# Supplementary Note: Sequential Substitutions in a Minibinder Against Flavodoxin

The target was a bacterial flavodoxin.

Target sequence: MKTIIIYGTTTGNTEDVAKLIGQEIEDSEVVDVSSFEFDTITDYDLILLGSATFGFGELQDEWEEKADALDLYDISKKRVGIFGTGDQVSYPDSFAGSLSHLYNKVVESEAKIVGKTSTEGYDFEESESVVDGKFVGLVIDEDNQAQLTNKRVSDWVKQIKEEIA

Starting binder, the first template: SAEIERLRAELKPLVNELKELYKPFKKKYKASKGEKKKKALKVRDEAWDFYARVNNVRRGEPTPEQKEKVEKDYKKLKAKVEKLLQ

Computed backbone of the complex, before any changes:
């Protein structure tokens, strides 16, 4: 299954997570959203979208600039996974909110969302990225729970492979 | 302690006030260009840092001195934001 991993990062944490994901998926390409040519997006079967979260639950700046490009190409027959980074201690009432913005774009495109995850093991107050009791994707906290990152990524990739099998 | 819980409860409304202040400010700076946008982005970064600081104070063990400092600094930040909204 040909996979594209598109990340938006400012400090490098989300790039690191994207690279870890790519190491677990054999036919994958990892690309910064600022450099990705969106007219090639329909060449991929699995699309993984990742953003850092800033401020009050906002997309990373380059993703903010590029996200509307998702509207230009028909991805309705594709599978899409969402991932992102957040800080549950410093931003507990907007935790990982950037994922909600990508989620809304994917829902509008009618693509099949894969890789929704449990909120168990996190300590936050509110998140726009929780829908029907689950995170809409993979949430990584490098600031407070860095020791869990490798396992969370590995489990997520395994879960996605099972969901698409 | 009861004092810590009281201080946490007194700081939570400040977080909500920041969110409401931020909404029109975000709309304004996204529409801005050039030097005006660069100045607004510096104030945005200050607002983001302040939001994190308030949360770290209230989710820890706040003291009356920390609450007073946060409230004073908020007034300064709010004045900067309101100037950019005019």
């Amino acid at each position: 299954m040909k996979t594209i991993i598109i990340y938006g990062t400012t400090t490098g944490n989300t790039e690191d997570v994207a690279k870890l994901i790519g190491q677990e998926i054999e036919d994958s390409e990892v690309v910064d959203v600022s450099s990705f040519e969106f007219d090639t997006i329909t060449d991929y079967d699995l699309i993984l979208l990742g953003s850092a979260t800033f401020g009050f639950g906002e997309l990373q700046d380059e993703w903010e600039e590029k996200a509307d490009a998702l509207d230009l190409y028909d991805i309705s027959k594709k599978r899409v996974g969402i991932f992102g980074t957040g800080d549950q201690v410093s931003y507990p009432d907007s935790f990982a909110g950037s994922l909600s913005h990508l989620y809304n774009k994917v829902v509008e495109s009618e693509a099949k969302i894969v890789g929704k995850t449990s909120t168990e093991g996190y300590d936050f107050e509110e998140s726009e990225s929780v829908v029907d009791g689950k995170f809409v994707g993979l949430v990584i906290d490098e600031d407070n729970q860095a020791q869990l990152t490798n396992k969370r990524v590995s489990d997520w990739v395994k879960q996605i492979k099972e969901e698409i099998a | 302690s009861a004092e810590i819980e009281r201080l946490r409860a007194e700081l939570k409304p400040l977080v909500n006030e920041l969110k409401e202040l931020y909404k029109p400010f975000k709309k304004k700076y996204k529409a801005s260009k050039g030097e005006k946008k660069k100045k607004a982005l510096k104030v945005r970064d200050e607002a983001w840092d302040f939001y994190a600081r308030v949360n770290n104070v209230r989710r820890g063990e706040p003291t009356p001195e920390q609450k007073e400092k946060v409230e004073k600094d908020y007034k300064k930040l709010k004045a900067k934001v309101e100037k950019l909204l005019q």

Structures and outcomes alike were computed, not measured; any effect on binding described here is a prediction.

## 1. R44L

The first candidate carried R44L, in helix 2 of the binder. In the template, binder Arg44 formed a salt bridge with target Asp61.

Entry — R44L, binder against the target: a large predicted regression from the template, which was kept unchanged. Leu44 made no lasting contact with the target, and nearby binder Tyr51 lost its packing against target Gly55 and its hydrogen bond to target Ser94. The likely reason is charge: leucine cannot pair with an acidic residue.

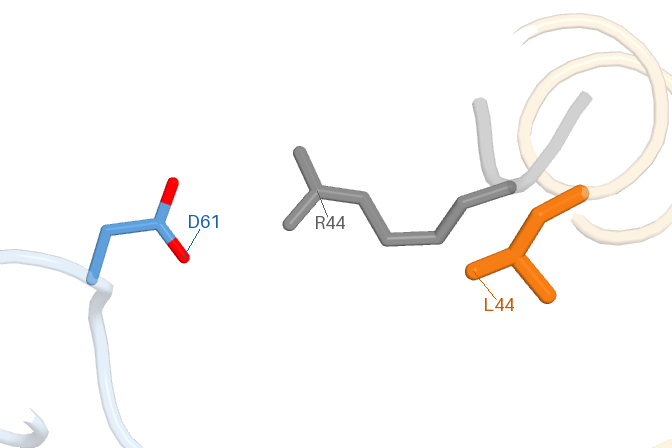
Close-up of R44L, with the old side chain in gray, the new one in orange and target Asp61 in blue. Throughout, dashed lines are the polar contacts of just the one model drawn; some don't hold up in repeat predictions, and the text doesn't count them.

## 2. R44H

The second candidate placed histidine at the same position, again replacing the arginine that paired with target Asp61.

Note re R44H: it was computed to weaken affinity for the target by a large margin, and the template stood. His44 lay against target Phe54 instead of bridging to Asp61. Binder Trp48 shifted from target Phe56 towards target Tyr91, and binder Tyr22 lost its contacts with target Glu58. Histidine is mostly uncharged at neutral pH, so loss of the strong positive charge probably mattered here, as it may have with leucine.

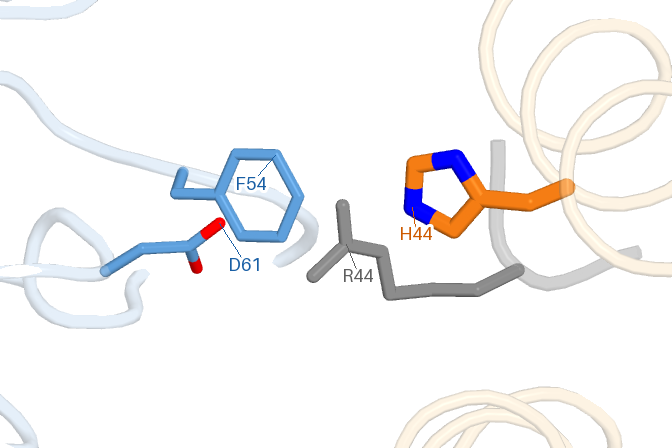
Close-up of R44H, with target residues Phe54 and Asp61.

## 3. W48Y

This substitution exchanged one aromatic residue for a smaller one in helix 2. Binder Trp48 had packed against target Phe54, Gly55, Phe56 and Glu58.

When W48Y was put into the binder, predicted affinity for the target rose, and the substitution was carried forward into the template. Tyr48 kept its contacts with Phe54, Gly55 and Phe56, lost those with Glu58, and gained a hydrogen bond from its own backbone to target Tyr91. Binder Lys19 also gained a salt bridge with target Glu126, while two hydrogen bonds, from binder Tyr22 and Asn56, disappeared. A smaller aromatic ring may have suited this patch better than the bulkier tryptophan.

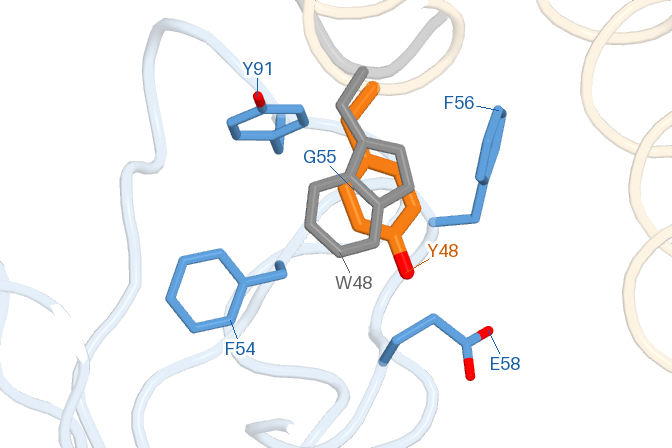
Close-up of W48Y, with target residues Phe54, Gly55, Phe56, Glu58 and Tyr91.

## 4. K19R

Binder Lys19, in helix 1, packed against target Asp93, hydrogen-bonded to its backbone, and formed salt bridges with target Asp93 and Glu126. The candidate replaced it with arginine.

Entry — K19R, binder against the target: essentially no predicted change from the template, so the substitution was not carried forward. Arg19 lost all of those contacts and packed against target Phe56 instead. The positive charge was retained, but its listed salt bridges were not, which suggests that they contributed little to the predicted outcome.

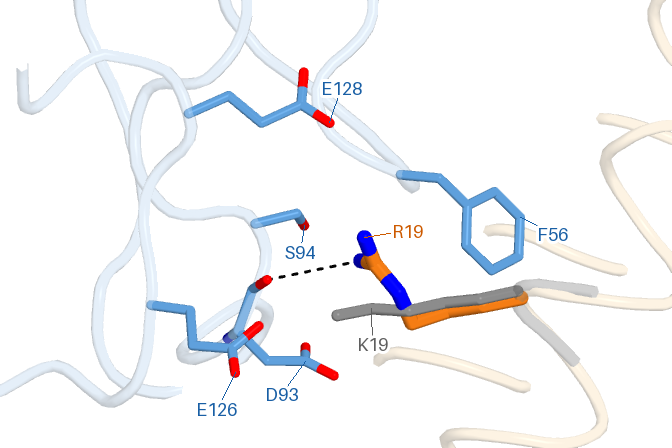
Close-up of K19R, with target residues including Phe56, Asp93 and Glu126.

## 5. K12V

Binder Lys12, in helix 1, formed a salt bridge with target Glu125. Valine removed both the charge and much of the side chain's length.

Note re K12V: it was predicted to leave affinity for the target about as it was, and the template stayed the same. Val12 made no lasting contact with the target, and binder Lys19 exchanged some of its polar contacts for packing against target Phe56. The salt bridge from Lys12 therefore appeared dispensable, perhaps because other basic binder residues, Arg58 and Arg59, also faced Glu125.

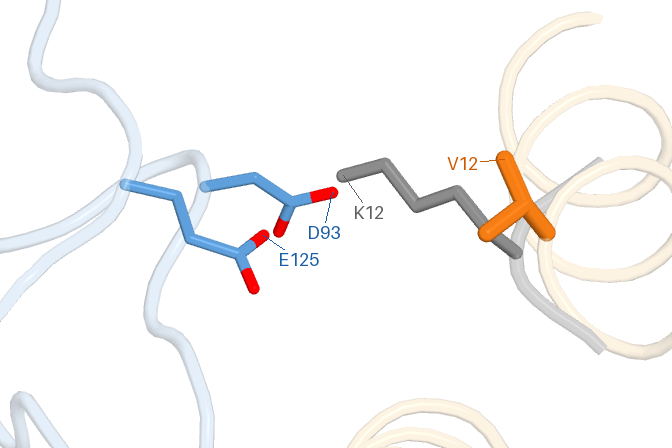
Close-up of K12V, with target residues Asp93 and Glu125.

## 6. Y51K

Binder Tyr51, in helix 2, packed against target Gly55, Phe56, Tyr91 and Asp93, and hydrogen-bonded to Asp93 and Ser94. The candidate replaced this aromatic residue with lysine.

When Y51K was put into the binder, predicted affinity for the target rose, and the substitution joined W48Y in the template. Lys51 still packed against Phe56 and Tyr91 and kept a hydrogen bond to Ser94. It also formed a salt bridge with Asp93 and a side-chain hydrogen bond to the backbone of Gly55. Binder Tyr22 and Tyr48 both gained hydrogen bonds to target Glu58. A positive charge facing acidic Asp93 probably helped, since tyrosine could not supply one.

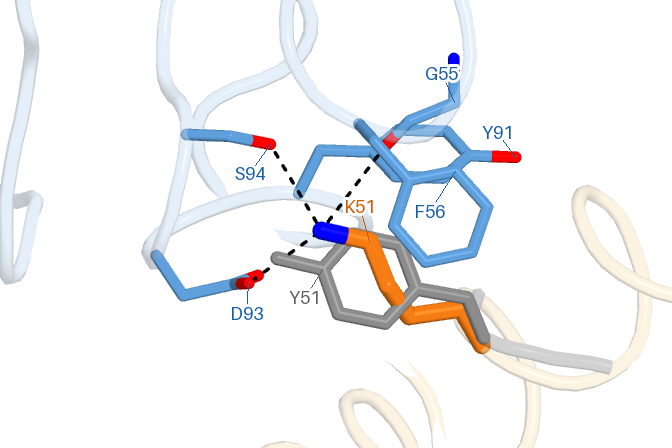
Close-up of Y51K, with target residues Gly55, Phe56, Tyr91, Asp93 and Ser94.

## 7. K36L

Binder Lys36, in helix 2, had no lasting contact with the target. The candidate replaced it with leucine.

Entry — K36L, binder against the target: practically no predicted change from the template, which was retained. Leu36 also made no lasting contact. The position probably lay too far from the target for the change in polarity to register.

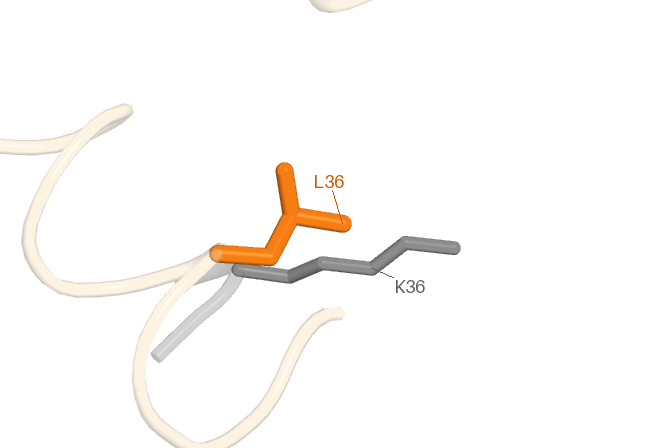
Close-up of K36L, where no target residue is close enough to be drawn.

## 8. K26R

Binder Lys26, in helix 1, packed against target Glu58 and formed salt bridges with Glu58 and Glu64. Arginine kept the positive charge on a larger head group.

Note re K26R: it was predicted to leave affinity for the target much as it was, and the template did not change. Arg26 kept both salt bridges but lost its packing against Glu58, which binder Tyr48 took up. Either basic residue could apparently serve this acidic pair.

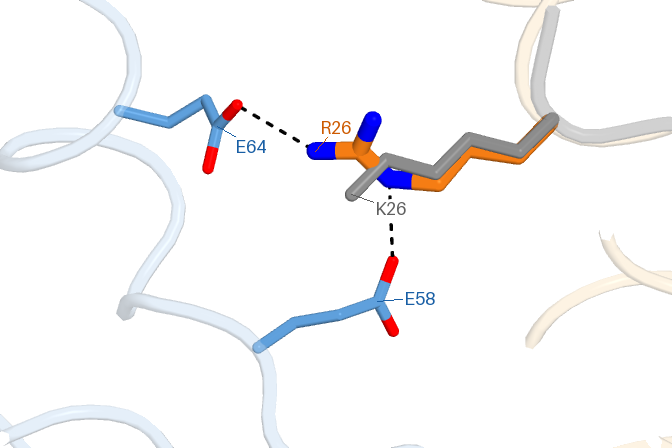
Close-up of K26R, with target residues Glu58 and Glu64.

## 9. Y48L

This candidate returned to position 48. Binder Tyr48 packed against target Phe54, Gly55 and Phe56, its side chain hydrogen-bonded to Glu58, and its backbone hydrogen-bonded to Tyr91.

When Y48L was put into the binder, predicted affinity for the target fell sharply, and Tyr48 was retained. Leu48 kept the packing and the backbone hydrogen bond but lost the one to Glu58. Binder Lys19 and Asn55 also lost contacts. Leucine lacks an aromatic ring as well as a hydroxyl, and the ring was probably important, since both tryptophan and tyrosine had scored better here.

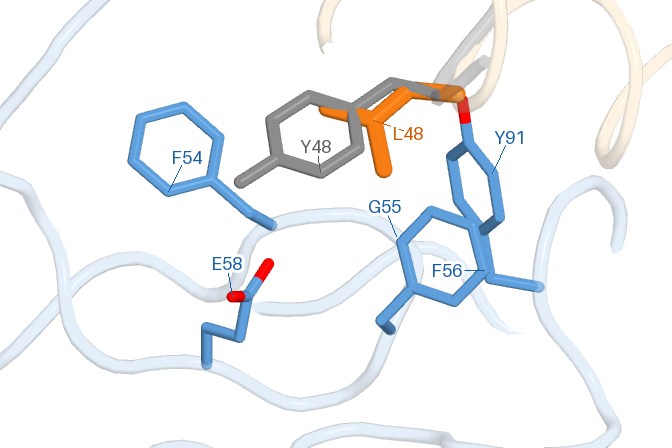
Close-up of Y48L, with target residues Phe54, Gly55, Phe56, Glu58 and Tyr91.

## 10. N55Q

Binder Asn55, in helix 2, packed against target Ser90 and Pro92, and its side chain hydrogen-bonded to the backbone of Ser90 and to Asp93. Glutamine has the same amide on a longer side chain.

Entry — N55Q, binder against the target: a predicted regression from the template, which was kept. Gln55 still reached Pro92 and Asp93 but lost both contacts with Ser90. As the chemical group was unchanged, the extra length is the likelier cause.

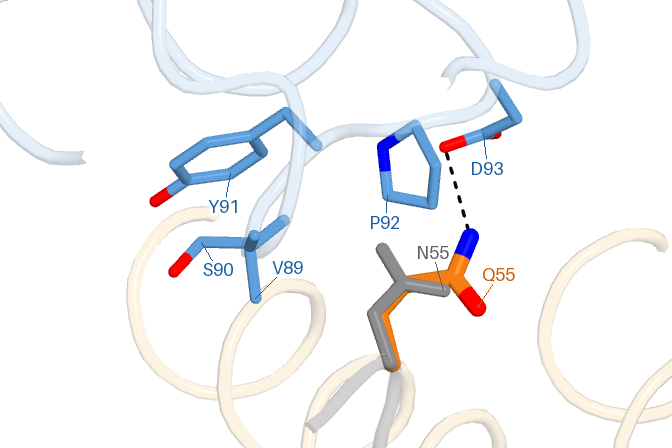
Close-up of N55Q, with target residues Val89, Ser90, Tyr91, Pro92 and Asp93.

## 11. K51R

The candidate replaced binder Lys51 with arginine, another basic residue. Lys51 touched target Gly55, Phe56, Tyr91, Asp93 and Ser94, including a salt bridge with Asp93.

Note re K51R: it was computed to weaken affinity for the target by a large margin, so Lys51 remained. Arg51 reproduced every listed contact of the lysine. Around it, binder Lys19 lost its salt bridge with Asp93, and Tyr48 exchanged contacts with Phe56 and Glu58 for packing against Tyr91. These contacts do not clearly explain so large a drop; the bulkier arginine may have disturbed its neighbors.

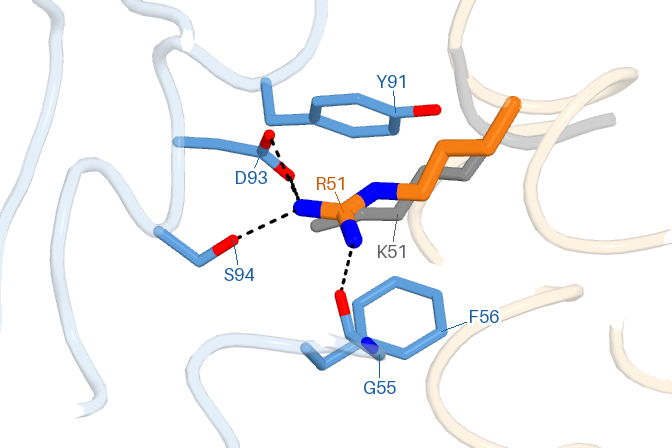
Close-up of K51R, with target residues Gly55, Phe56, Tyr91, Asp93 and Ser94.

## 12. A52L

Binder Ala52, in helix 2, packed its small side chain against target Tyr91. Leucine offered more hydrophobic surface.

When A52L was put into the binder, predicted affinity for the target fell, and the template was retained. Leu52 still touched Tyr91, but binder Tyr22 and Tyr48 lost their hydrogen bonds to target Glu58, and Tyr48 lost its packing against Phe54. The added bulk probably crowded a close-fitting site.

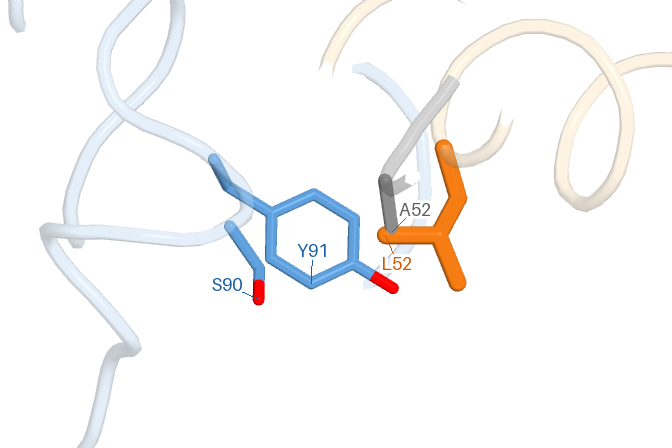
Close-up of A52L, with target residues Ser90 and Tyr91.

## 13. L18A

Binder Leu18, in helix 1, packed against target Phe56. Alanine shortened this hydrophobic side chain.

Entry — L18A, binder against the target: a predicted regression from the template, which stayed in place. Ala18 still touched Phe56, while binder Lys19 lost its salt bridge with Asp93. The smaller side chain probably buried less hydrophobic surface against the aromatic ring.

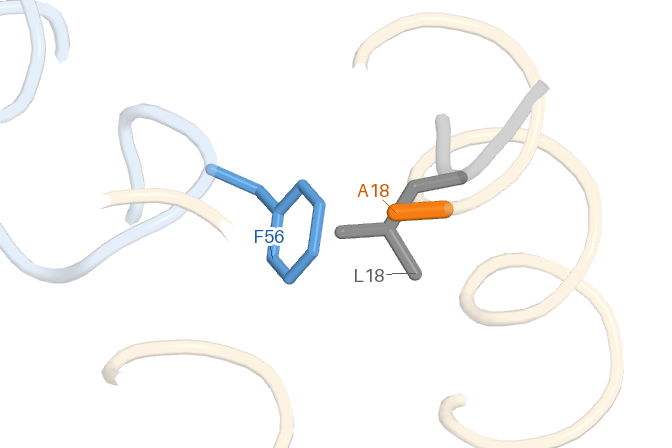
Close-up of L18A, with target residue Phe56.

## 14. D49N

Binder Asp49, in helix 2, made only marginal contact with target Tyr91. Asparagine removed its negative charge at nearly the same size.

Note re D49N: it was predicted to leave affinity for the target about as it was, and the template was unchanged. Asn49 made the same slight contact, although binder Arg59 lost its salt bridge with target Asp123. So peripheral a residue probably had little influence.

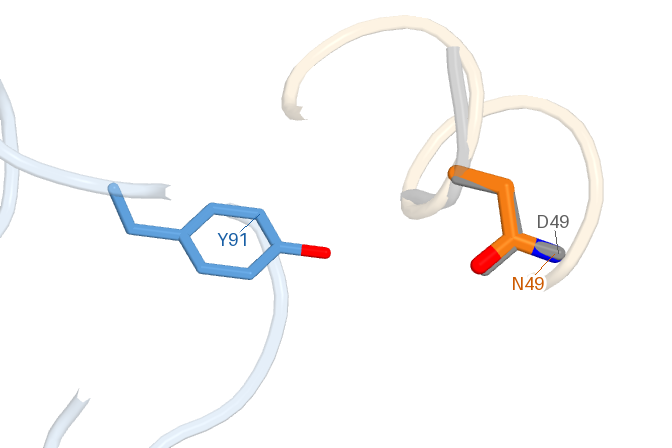
Close-up of D49N, with target residue Tyr91.

## 15. K19M

Position 19 was revisited with methionine, which is uncharged. Binder Lys19 packed against target Phe56 and Asp93 and formed a salt bridge with Asp93.

When K19M was put into the binder, predicted affinity for the target held roughly steady, and the lysine was kept. Met19 retained only the packing against Phe56. With K19R also near neutral, the salt bridges at this position again appeared nonessential.

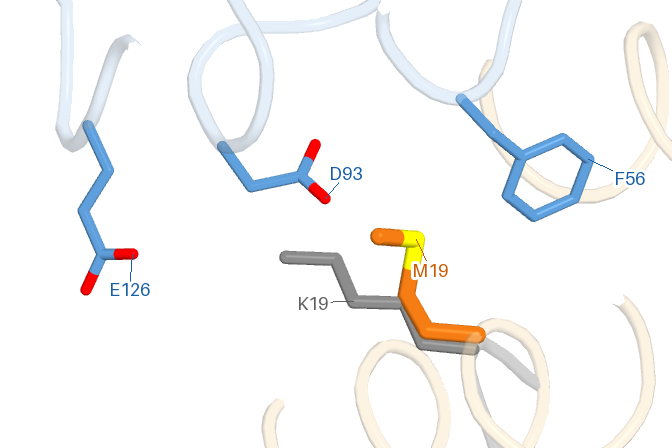
Close-up of K19M, with target residues Phe56, Asp93 and Glu126.

## 16. Y22F

Binder Tyr22, in helix 1, packed against target Phe56 and Glu58 and hydrogen-bonded to Glu58. Phenylalanine kept the ring but lacked the hydroxyl.

Entry — Y22F, binder against the target: about level with the template by prediction, so it was not carried forward. Phe22 kept the packing and lost the hydrogen bond. The aromatic ring probably accounted for most of this residue's contribution.

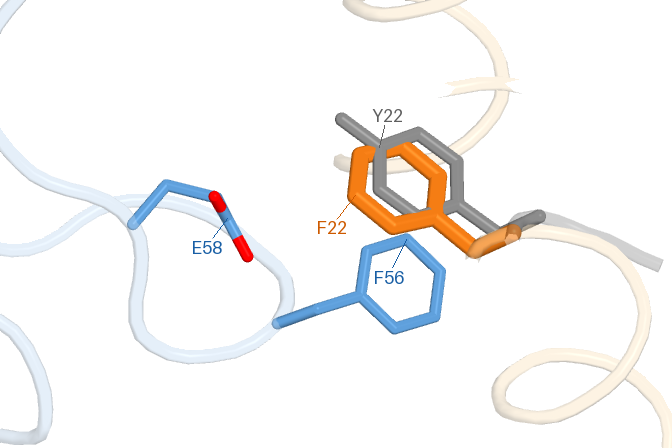
Close-up of Y22F, with target residues Phe56 and Glu58.

## Final design

The best design was the template carrying W48Y and Y51K, predicted to bind far better than the starting binder.

Final sequence: SAEIERLRAELKPLVNELKELYKPFKKKYKASKGEKKKKALKVRDEAYDFKARVNNVRRGEPTPEQKEKVEKDYKKLKAKVEKLLQ

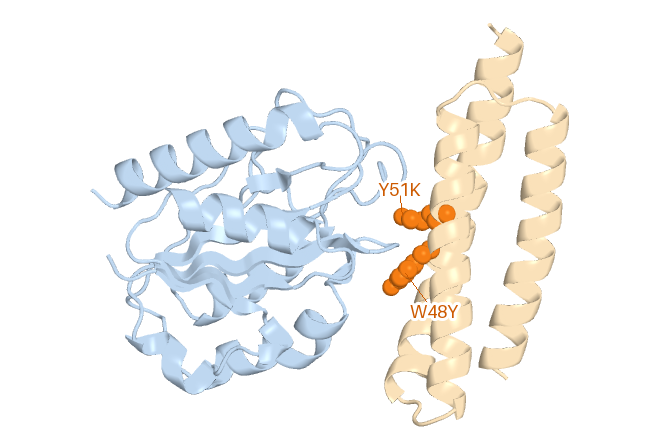
The whole final complex, with the target in pale blue, the binder in pale orange and the side chains that differ from the start as orange spheres.

## What this target wants from a binder

The predictions favored an aromatic residue at binder position 48, against target Phe54, Gly55 and Phe56: tyrosine ranked above tryptophan, and leucine fell far behind. At position 51, lysine was favored beside Asp93. Positive charge alone was not enough there, since arginine ranked far lower with the same contacts.

Arginine at position 44, paired with Asp61, was worth keeping; neither leucine nor histidine replaced it. Asparagine suited position 55 near Ser90, where a longer amide did worse. Position 52 favored a small residue against Tyr91, and position 18 a full-sized hydrophobic one against Phe56.

Other positions were more forgiving. Position 26 accepted either basic residue near Glu58 and Glu64, and position 22 appeared to need its ring more than its hydroxyl. Substitutions at positions 12, 19, 36 and 49 changed little, so salt bridges at the first two should not be assumed essential. Lys12 and Arg19 were tested before Y51K entered the template, which leaves some doubt about how those results transfer.

Overall, the predictions advise against removing the charge at position 44, the aromatic ring at 48 or the lysine at 51, and against adding bulk at 52 or length at 55.